Client: My target is an ABM domain-containing protein from bacteria: MSKVSMVGKITCKDGQGDAMEAVFADMVAACKDESGLEIYSYHRGDNNTYWFFALMTNQEAMKGHGQNDAMKQAMAAFGSVMAAPPEMHVTTPVVANGFDC

My starting binder is a nanobody of 118 residues: QLQLVESGGGLVQAGGSLRLSCTASGSTLIMGWFRQGPGKEREFVASIMVFFDVPYYADSVKGRFTISRDNAKNTLYLQMNSLKSEDTAVYYCAANAFTPSGDSGWHWGKGTRVTVSS

This is the structural model for those sequences.
């Protein structure tokens, strides 16, 4: 079966970029032992936006990621720094350098 | 297709409370509530990231409304307290679907009407 990916956009409140990036750092750290989460990255965009990519071995790994209590705890401040609802999409990788689809 | 079924709307006096429910037929990534008042565009009310139970609220409802979710029932709730006449609207449940096929996007319920009388 193909791997599972997720792409998304998060919009930060003006002046909250440092707090938002600290939340992202805690989230990434909380997931370091998830063997089924192969890539997990957050990227600073323009105009208070952040973009993320996650690559998971399979759908079971995605469910496991959603049940990670350390991740839930790391996200506690997330709602207070967001300016808008997150945008997220489950995707299927079709071609890549750097990882196997 | 993901199906979203709202309930709990009705007529309530200003200052009162009401709880809306929305049951989803499948897995979701984000669930939320939007509303459309008479003669207005649809506006965001509240959302929750399903995996992590992380809520976000529009400024107009912060402190008065609480979004929550029962994962076992795949059901989203909106507890609306201290209701005002400007909260009168059709409330729509919305969700971003979780699918391994990449069929992602916002799905909408048919809505449930809330009327706040003075």
């Amino acid at each position: 079966m193909s791997k599972v990916s997720m792409v998304g956009k998060i919009t930060c409140k003006d002046g909250q970029g440092d707090a938002m990036e600290a939340v992202f750092a805690d989230m990434v750290a909380a997931c370091k032992d998830e063997s089924g989460l192969e890539i997990y990255s957050y990227h600073r965009g323009d105009n208070n936006t952040y973009w993320f990519f996650a690559l998971m071995t399979n759908q079971e790994a995605m469910k496991g990621h959603g049940q990670n209590d350390a991740m839930k705890q790391a996200m506690a401040a997330f709602g207070s720094v967001m300016a808008a609802p997150p945008e997220m999409h489950v995707t299927t990788p079709v071609v890549a350098n750097g990882f196997d689809c | 297709q993901l199906q979203l079924v709202e309930s709990g709307g009705g007529l309530v006096q200003a200052g009162g409370s009401l709880r809306l429910s929305c049951t989803a037929s499948g897995s979701t990534l984000i669930m939320g509530w939007f509303r459309q008042g008479p003669g207005k565009e649809r506006e965001f009310v509240a959302s929750i990231m399903v995996f992590f139970d992380v809520p976000y609220y529009a400024d107009s409802v912060k402190g008065r409304f609480t979004i929550s979710r029962d994962n076992a029932k795949n059901t989203l709730y909106l507890q609306m307290n201290s209701l005002k006449s400007e909260d009168t609207a059709v409330y729509y449940c919305a969700a971003n679907a979780f699918t391994p096929s990449g069929d992602s996007g916002w799905h909408w319920g048919k809505g449930t009407r809330v009327t706040v009388s003075s």

Where does it sit?

Consultant: Along the target's strand from Glu87 to Thr91, the loop before it, including Pro85 and Pro86, and helical residues between Met62 and Gly79. The site is rich in methionine and largely hydrophobic, with backbone groups available for hydrogen bonds. Every structure and effect here is computed, and none is measured. Numbering is sequential along each chain, not by an antibody scheme.

Client: Where does the binder variant Met49→Val/Phe52→Leu/Gly102→Phe stand against the start?

Consultant: Behind it in predicted binding, so the start remains the working design. Binder Met49 lies against target Met75, Phe78 and Pro86, binder Phe52 covers helical residues from His65 to Met75, and binder Gly102 has no stable contact. The variant cannot be placed reliably. Shrinking two hydrophobic side chains may be costly, but no single mutation can be blamed.

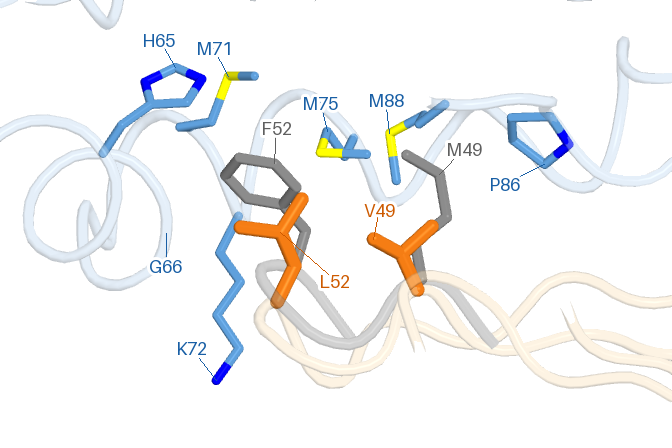
Phe52→Leu and Met49→Val, with old side chains gray, new ones orange and target residues blue, including His65, Met71, Met75 and Pro86. Dashes in these pictures mark polar contacts in a single prediction; some don't hold up in repeat predictions, and the text doesn't count them.

Client: What does Phe51→Gly do to target engagement?

Consultant: Probably little, so Phe51 stays. The binder's ring contact with target Gly66 gives way to a backbone hydrogen bond to target Lys72, while binder Asn96 loses its bond to target Met88. The ring seems dispensable at this stage.

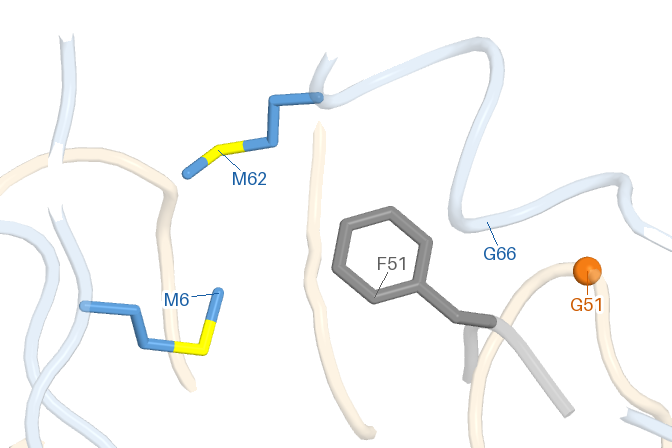
Phe51→Gly, with target Met6, Met62 and Gly66.

Client: Is Ala97→Pro a stronger binder, a weaker one, or no change?

Consultant: A stronger binder in the predictions, and it becomes the working design. Neither residue contacts the target steadily. Binder Pro100 gains target Val90, and binder Asn96 loses its bond to Met88, so the contacts do not clearly explain the gain. Proline may stiffen the loop in a useful shape.

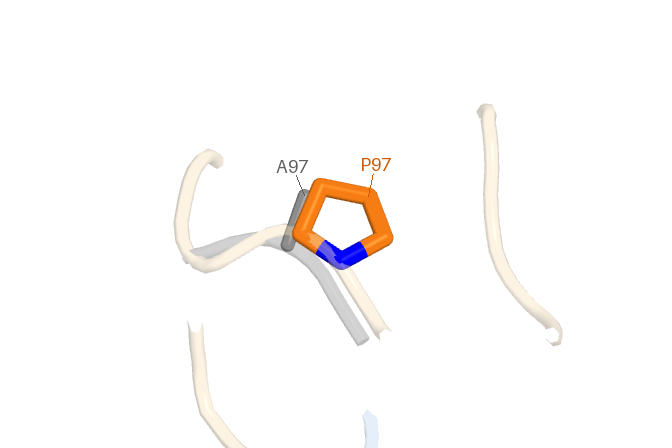
Ala97→Pro, with no target residue near enough to draw.

Client: Where does Pro55→Leu stand against the working design?

Consultant: Behind it, as modelled, so Pro55 stays. The proline grazes target Gly79, whereas leucine finds no lasting partner. Despite gains elsewhere, binder Phe52 loses target His65, suggesting that the proline helps position this loop.

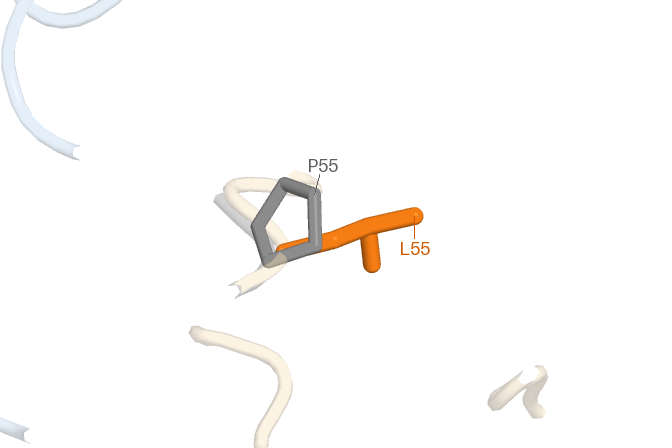
Pro55→Leu, with no target residue within drawing range.

Client: What do you expect from Met49→Phe/Thr99→Arg/Trp106→Tyr?

Consultant: Stronger predicted engagement, and all three are carried forward. Binder Phe49 keeps methionine's contacts with target Met75, Phe78, Pro86 and Met88, and adds Met82. Binder positions 99 and 106 had no steady partners. Now Arg99 hydrogen-bonds to target Thr92, and Tyr106 bonds to the target's Pro86 backbone and rests against Glu87. Each could help, but this variant cannot apportion the credit.

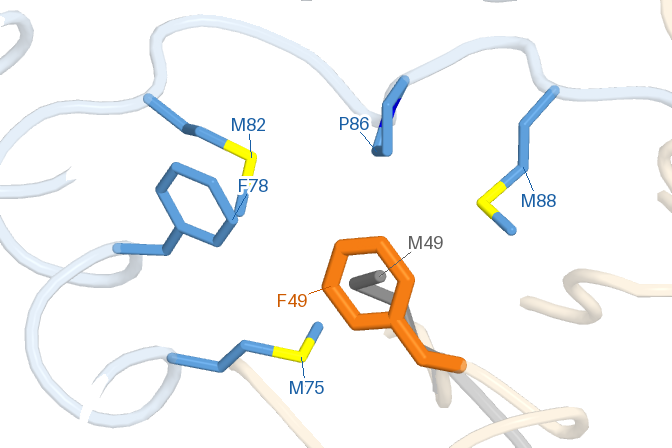
Met49→Phe, with target Met75, Phe78, Met82, Pro86 and Met88.

Client: How would you classify Phe49→Tyr: stronger, weaker or unchanged?

Consultant: Much weaker, by prediction, so Phe49 stays. Tyrosine retains target Met75, Pro86 and Met88 but loses Phe78 and Met82, although binder Tyr56 picks up Phe78. The added hydroxyl probably fits poorly in this greasy patch, where burying a polar group without a partner is expensive.

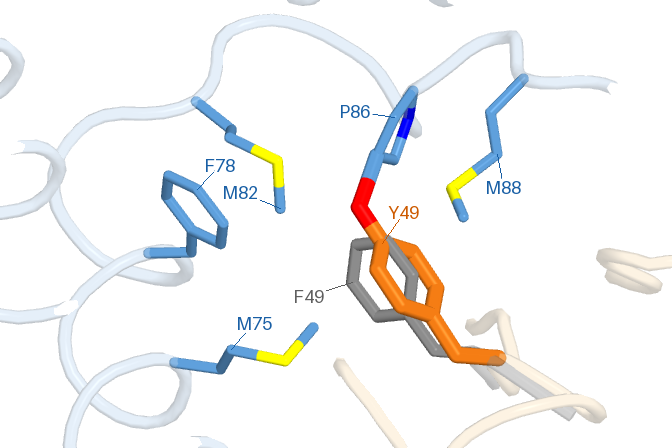
Phe49→Tyr among target Met75, Phe78, Met82, Pro86 and Met88.

Client: How does Arg99→Asn/Ser104→Val/Tyr106→Asp compare with the working design?

Consultant: It is predicted to fall far behind and is dropped. The old binder residues hydrogen-bond to target Thr92, His89 and Pro86 respectively, and none of their replacements holds a contact. Binder Pro97 also loses its backbone bond to His89. The grip along the strand appears to loosen, though the mutations' individual shares are unknown.

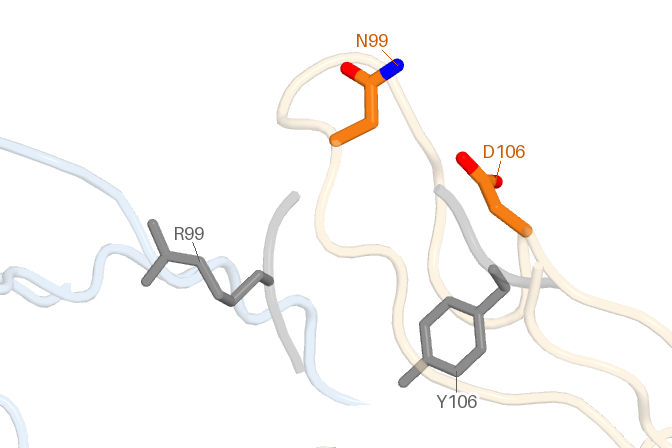
Arg99→Asn and Tyr106→Asp, with the old binder laid onto the new pose and no target residue close enough to draw.

Client: What is the consequence of Asn96→Leu for engagement?

Consultant: It is expected to weaken, so Asn96 stays. In the working design, asparagine touches target Glu87 and again hydrogen-bonds to the Met88 backbone. Leucine touches both, but its side chain cannot form that bond. Backbone bonds from binder Pro97 and Phe98 to target His89 and Val90 also vanish, so asparagine may keep the loop aligned with the strand.

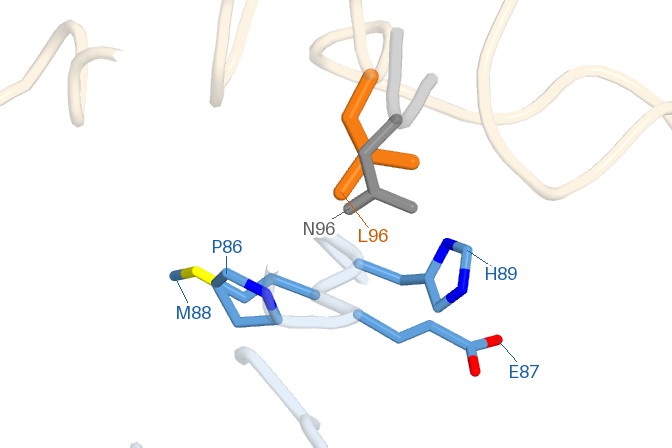
Asn96→Leu beside target Pro86, Glu87, Met88 and His89.

Client: Stronger, weaker or unchanged for Ile30→Thr?

Consultant: Far weaker in the model, and it is not kept. Isoleucine sits snugly against target Pro86 and Met88, which the smaller, more polar threonine only brushes. Binder Ser104 also loses its bond to target His89. Hydrophobic coverage seems important here.

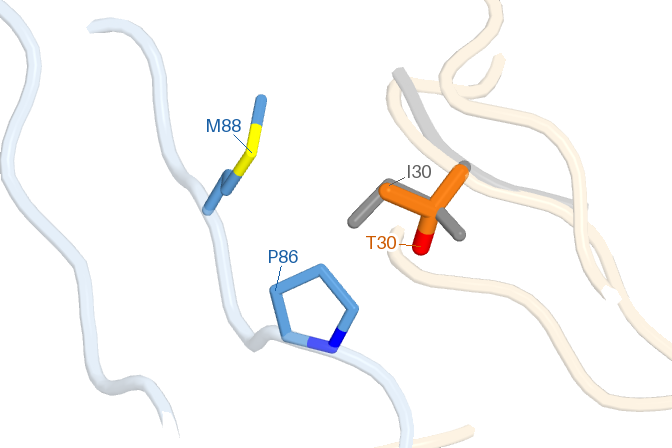
Ile30→Thr, with target Pro86 and Met88.

Client: And where does Ile30→Met stand?

Consultant: Behind the working design in predicted binding, so Ile30 stays. Methionine keeps target Pro86 and Met88 and even adds Pro85, so the contacts alone do not explain the loss. Branched isoleucine may fill the space with less flexibility to surrender.

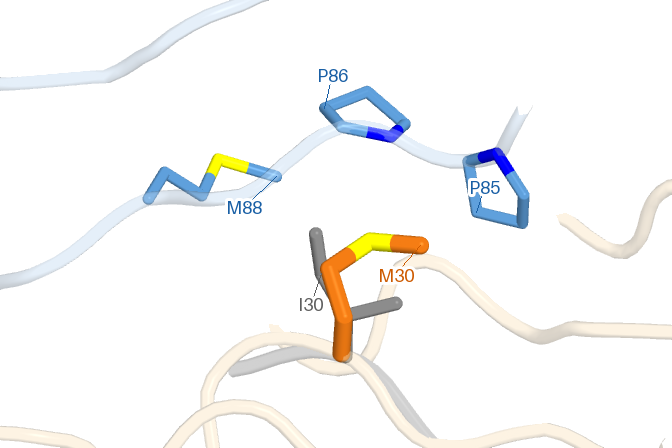
Ile30→Met, with target Pro85, Pro86 and Met88.

Client: What would Ser47→Arg do to engagement?

Consultant: Strengthen it, by prediction, and it joins the working design. Serine only skims target Pro85, while arginine lies against Pro86, plausibly using its long aliphatic stem. Binder Phe51 and Phe52 gain target Met88, and binder Ile30 gains Glu87, while some contacts with target Met82, Pro85 and Val90 go. The benefit may come partly from this resettling.

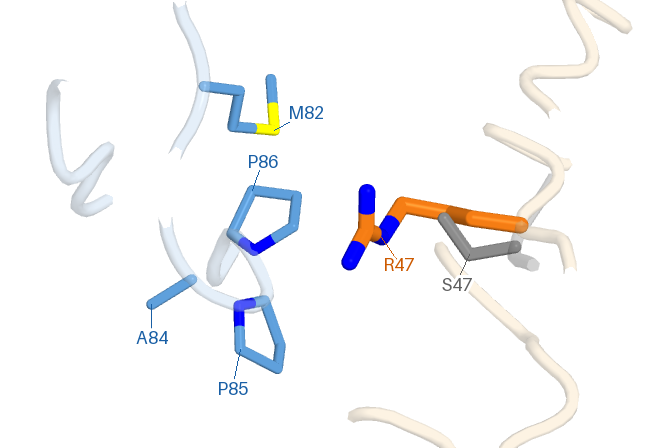
Ser47→Arg near target Met82, Ala84, Pro85 and Pro86.

Client: Which bin does Tyr106→Trp belong in: stronger, weaker or no change?

Consultant: Much weaker, as computed, so Tyr106 stays. Tyrosine lies against target Pro85 and Pro86 and hydrogen-bonds to the latter's backbone. Restoring tryptophan leaves no trustworthy binding arrangement to inspect. Its greater bulk and missing hydroxyl are plausible causes.

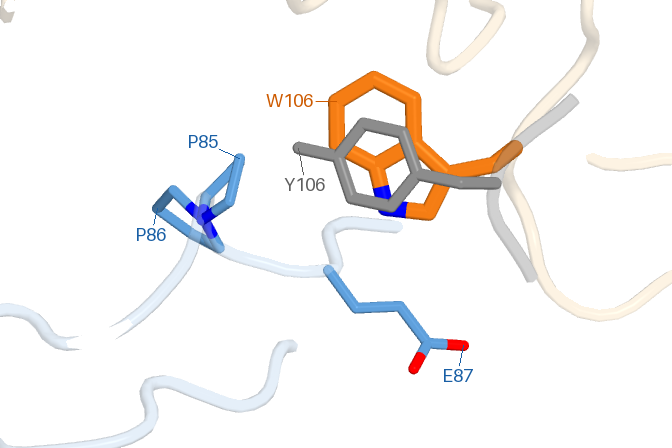
Tyr106→Trp, with target Pro85, Pro86 and Glu87.

Client: How does Ile30→Arg rank against the working design?

Consultant: Far behind in the predictions, and it is discarded. Isoleucine contacts target Pro86, Glu87 and Met88, while the arginine variant's placement is uncertain. A long, charged side chain probably cannot fit this spot, even with a glutamate nearby.

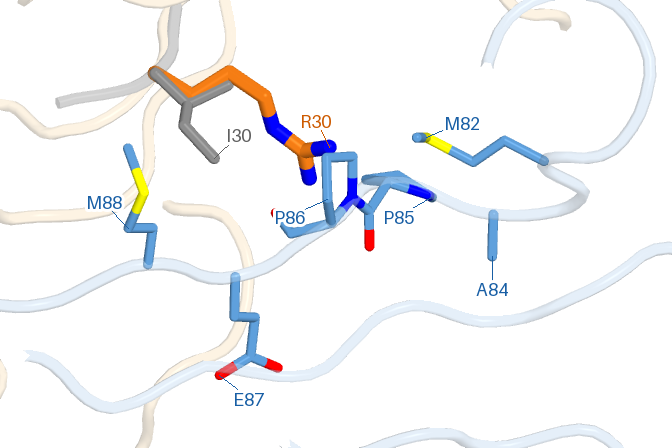
Ile30→Arg, with the variant laid onto the earlier design's pose near target Pro86, Glu87 and Met88.

Client: What effect do you predict for Phe49→Leu?

Consultant: Weaker modelled engagement, so Phe49 stays. The ring now presses against target Met75, Met82 and Pro86, whereas leucine makes only glancing contact with Met75 and Pro86. Hydrophobicity alone seems insufficient without the ring's reach.

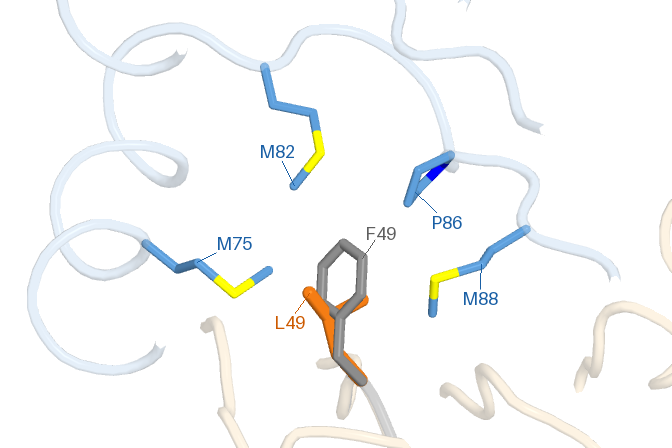
Phe49→Leu, with target Met75, Met82, Pro86 and Met88.

Client: Is Leu29→Thr stronger, weaker or the same?

Consultant: About the same in predicted binding, and Leu29 is retained. Leucine touches target Met88 and His89. Threonine keeps Met88 and hydrogen-bonds to its backbone, while binder Phe51 loses that residue. The new bond may offset the lost packing.

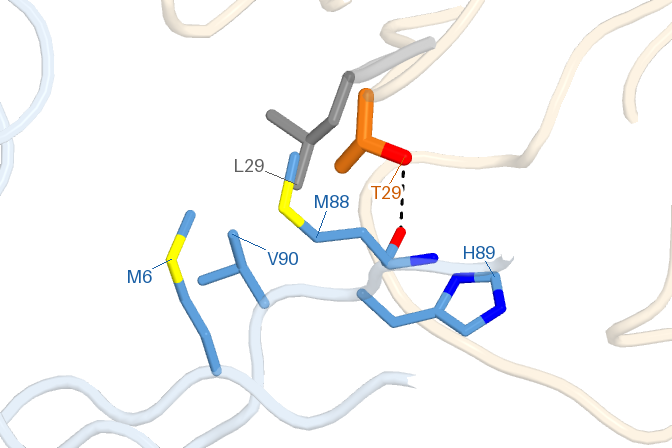
Leu29→Thr beside target Met6, Met88, His89 and Val90.

Client: Where does Arg99→Leu stand?

Consultant: Far behind the working design, as predicted, so Arg99 stays. Arginine hydrogen-bonds to target Thr92, which leucine's side chain cannot do. That suggests a need for polar reach, although the variant yields no dependable structure to confirm it.

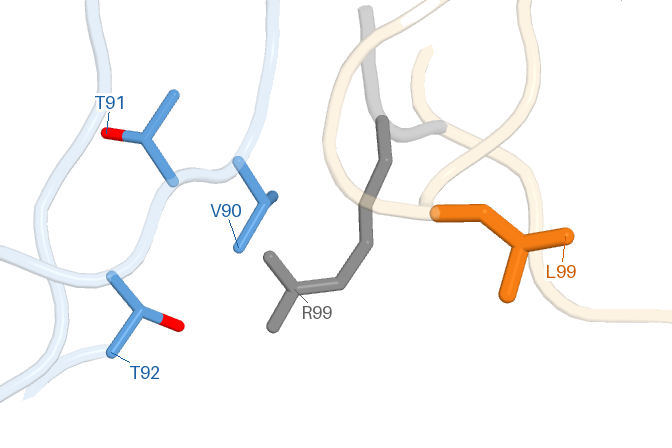
Arg99→Leu, with target Val90, Thr91 and Thr92.

Client: How would Phe51→Tyr affect engagement?

Consultant: Little change is expected, so Phe51 stays. Both rings contact target Met6, Met62, His65, Gly66 and Met88. Tyrosine adds hydrogen bonds to the Met62 and Gly66 backbone, which may merely repay the cost of stripping water from its hydroxyl.

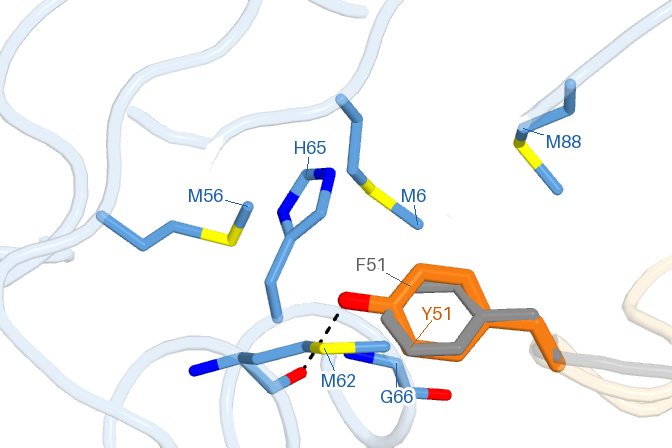
Phe51→Tyr among target Met6, Met62, His65, Gly66 and Met88.

Client: With Arg47 in place, is Phe49→Tyr stronger, weaker or unchanged?

Consultant: Again predicted to be much weaker, and not kept. Phenylalanine contacts target Met75, Met82 and Pro86, and this time the tyrosine variant has no reliable placement. The hydroxyl seems unwelcome in either background.

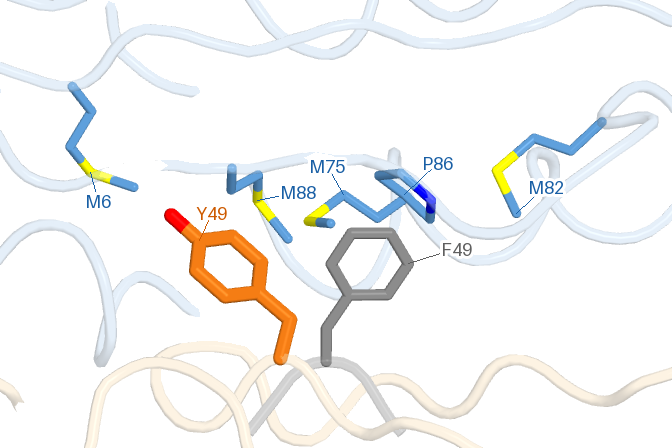
Phe49→Tyr, with target Met6, Met75, Met82, Pro86 and Met88.

Client: Which design is best overall?

Consultant: The one carrying Ser47→Arg/Met49→Phe/Ala97→Pro/Thr99→Arg/Trp106→Tyr, predicted to bind far better than the start: QLQLVESGGGLVQAGGSLRLSCTASGSTLIMGWFRQGPGKEREFVARIFVFFDVPYYADSVKGRFTISRDNAKNTLYLQMNSLKSEDTAVYYCAANPFRPSGDSGYHWGKGTRVTVSS

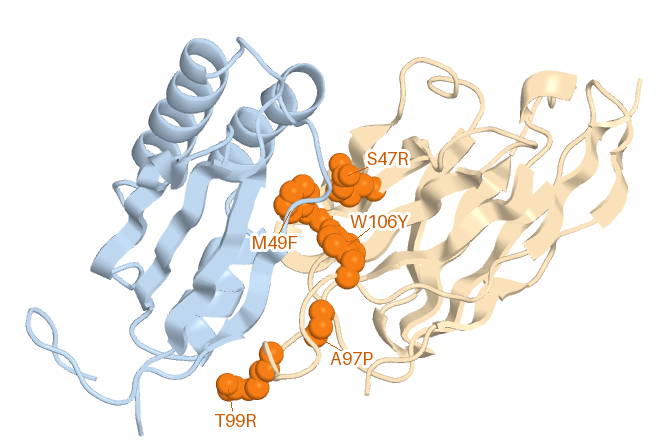
The whole final complex, with the target pale blue, the binder pale orange and side chains that differ from the start as orange spheres.

Client: What does this target want from a binder?

Consultant: The predictions favor a closely fitted hydrophobic center, with binder Phe49 against target Met75, Met82 and Pro86, and binder Ile30 against Pro86 and Met88. Binder Phe52 covers the helical surface, and Arg47 adds contact with target Pro86.

They also favor hydrogen bonds along the strand and its flanks: binder Tyr106 to target Pro86, binder Asn96 to Met88, and binder Arg99 to Thr92. Prolines are preferred at binder positions 55 and 97, perhaps for loop shape, while positions 29 and 51 tolerate the substitutions tried.

On these predictions, avoid a hydroxyl or a smaller side chain at binder position 49, polar or more flexible residues at 30, leucine in place of the hydrogen-bonding residues at 96 and 99, and tryptophan at 106.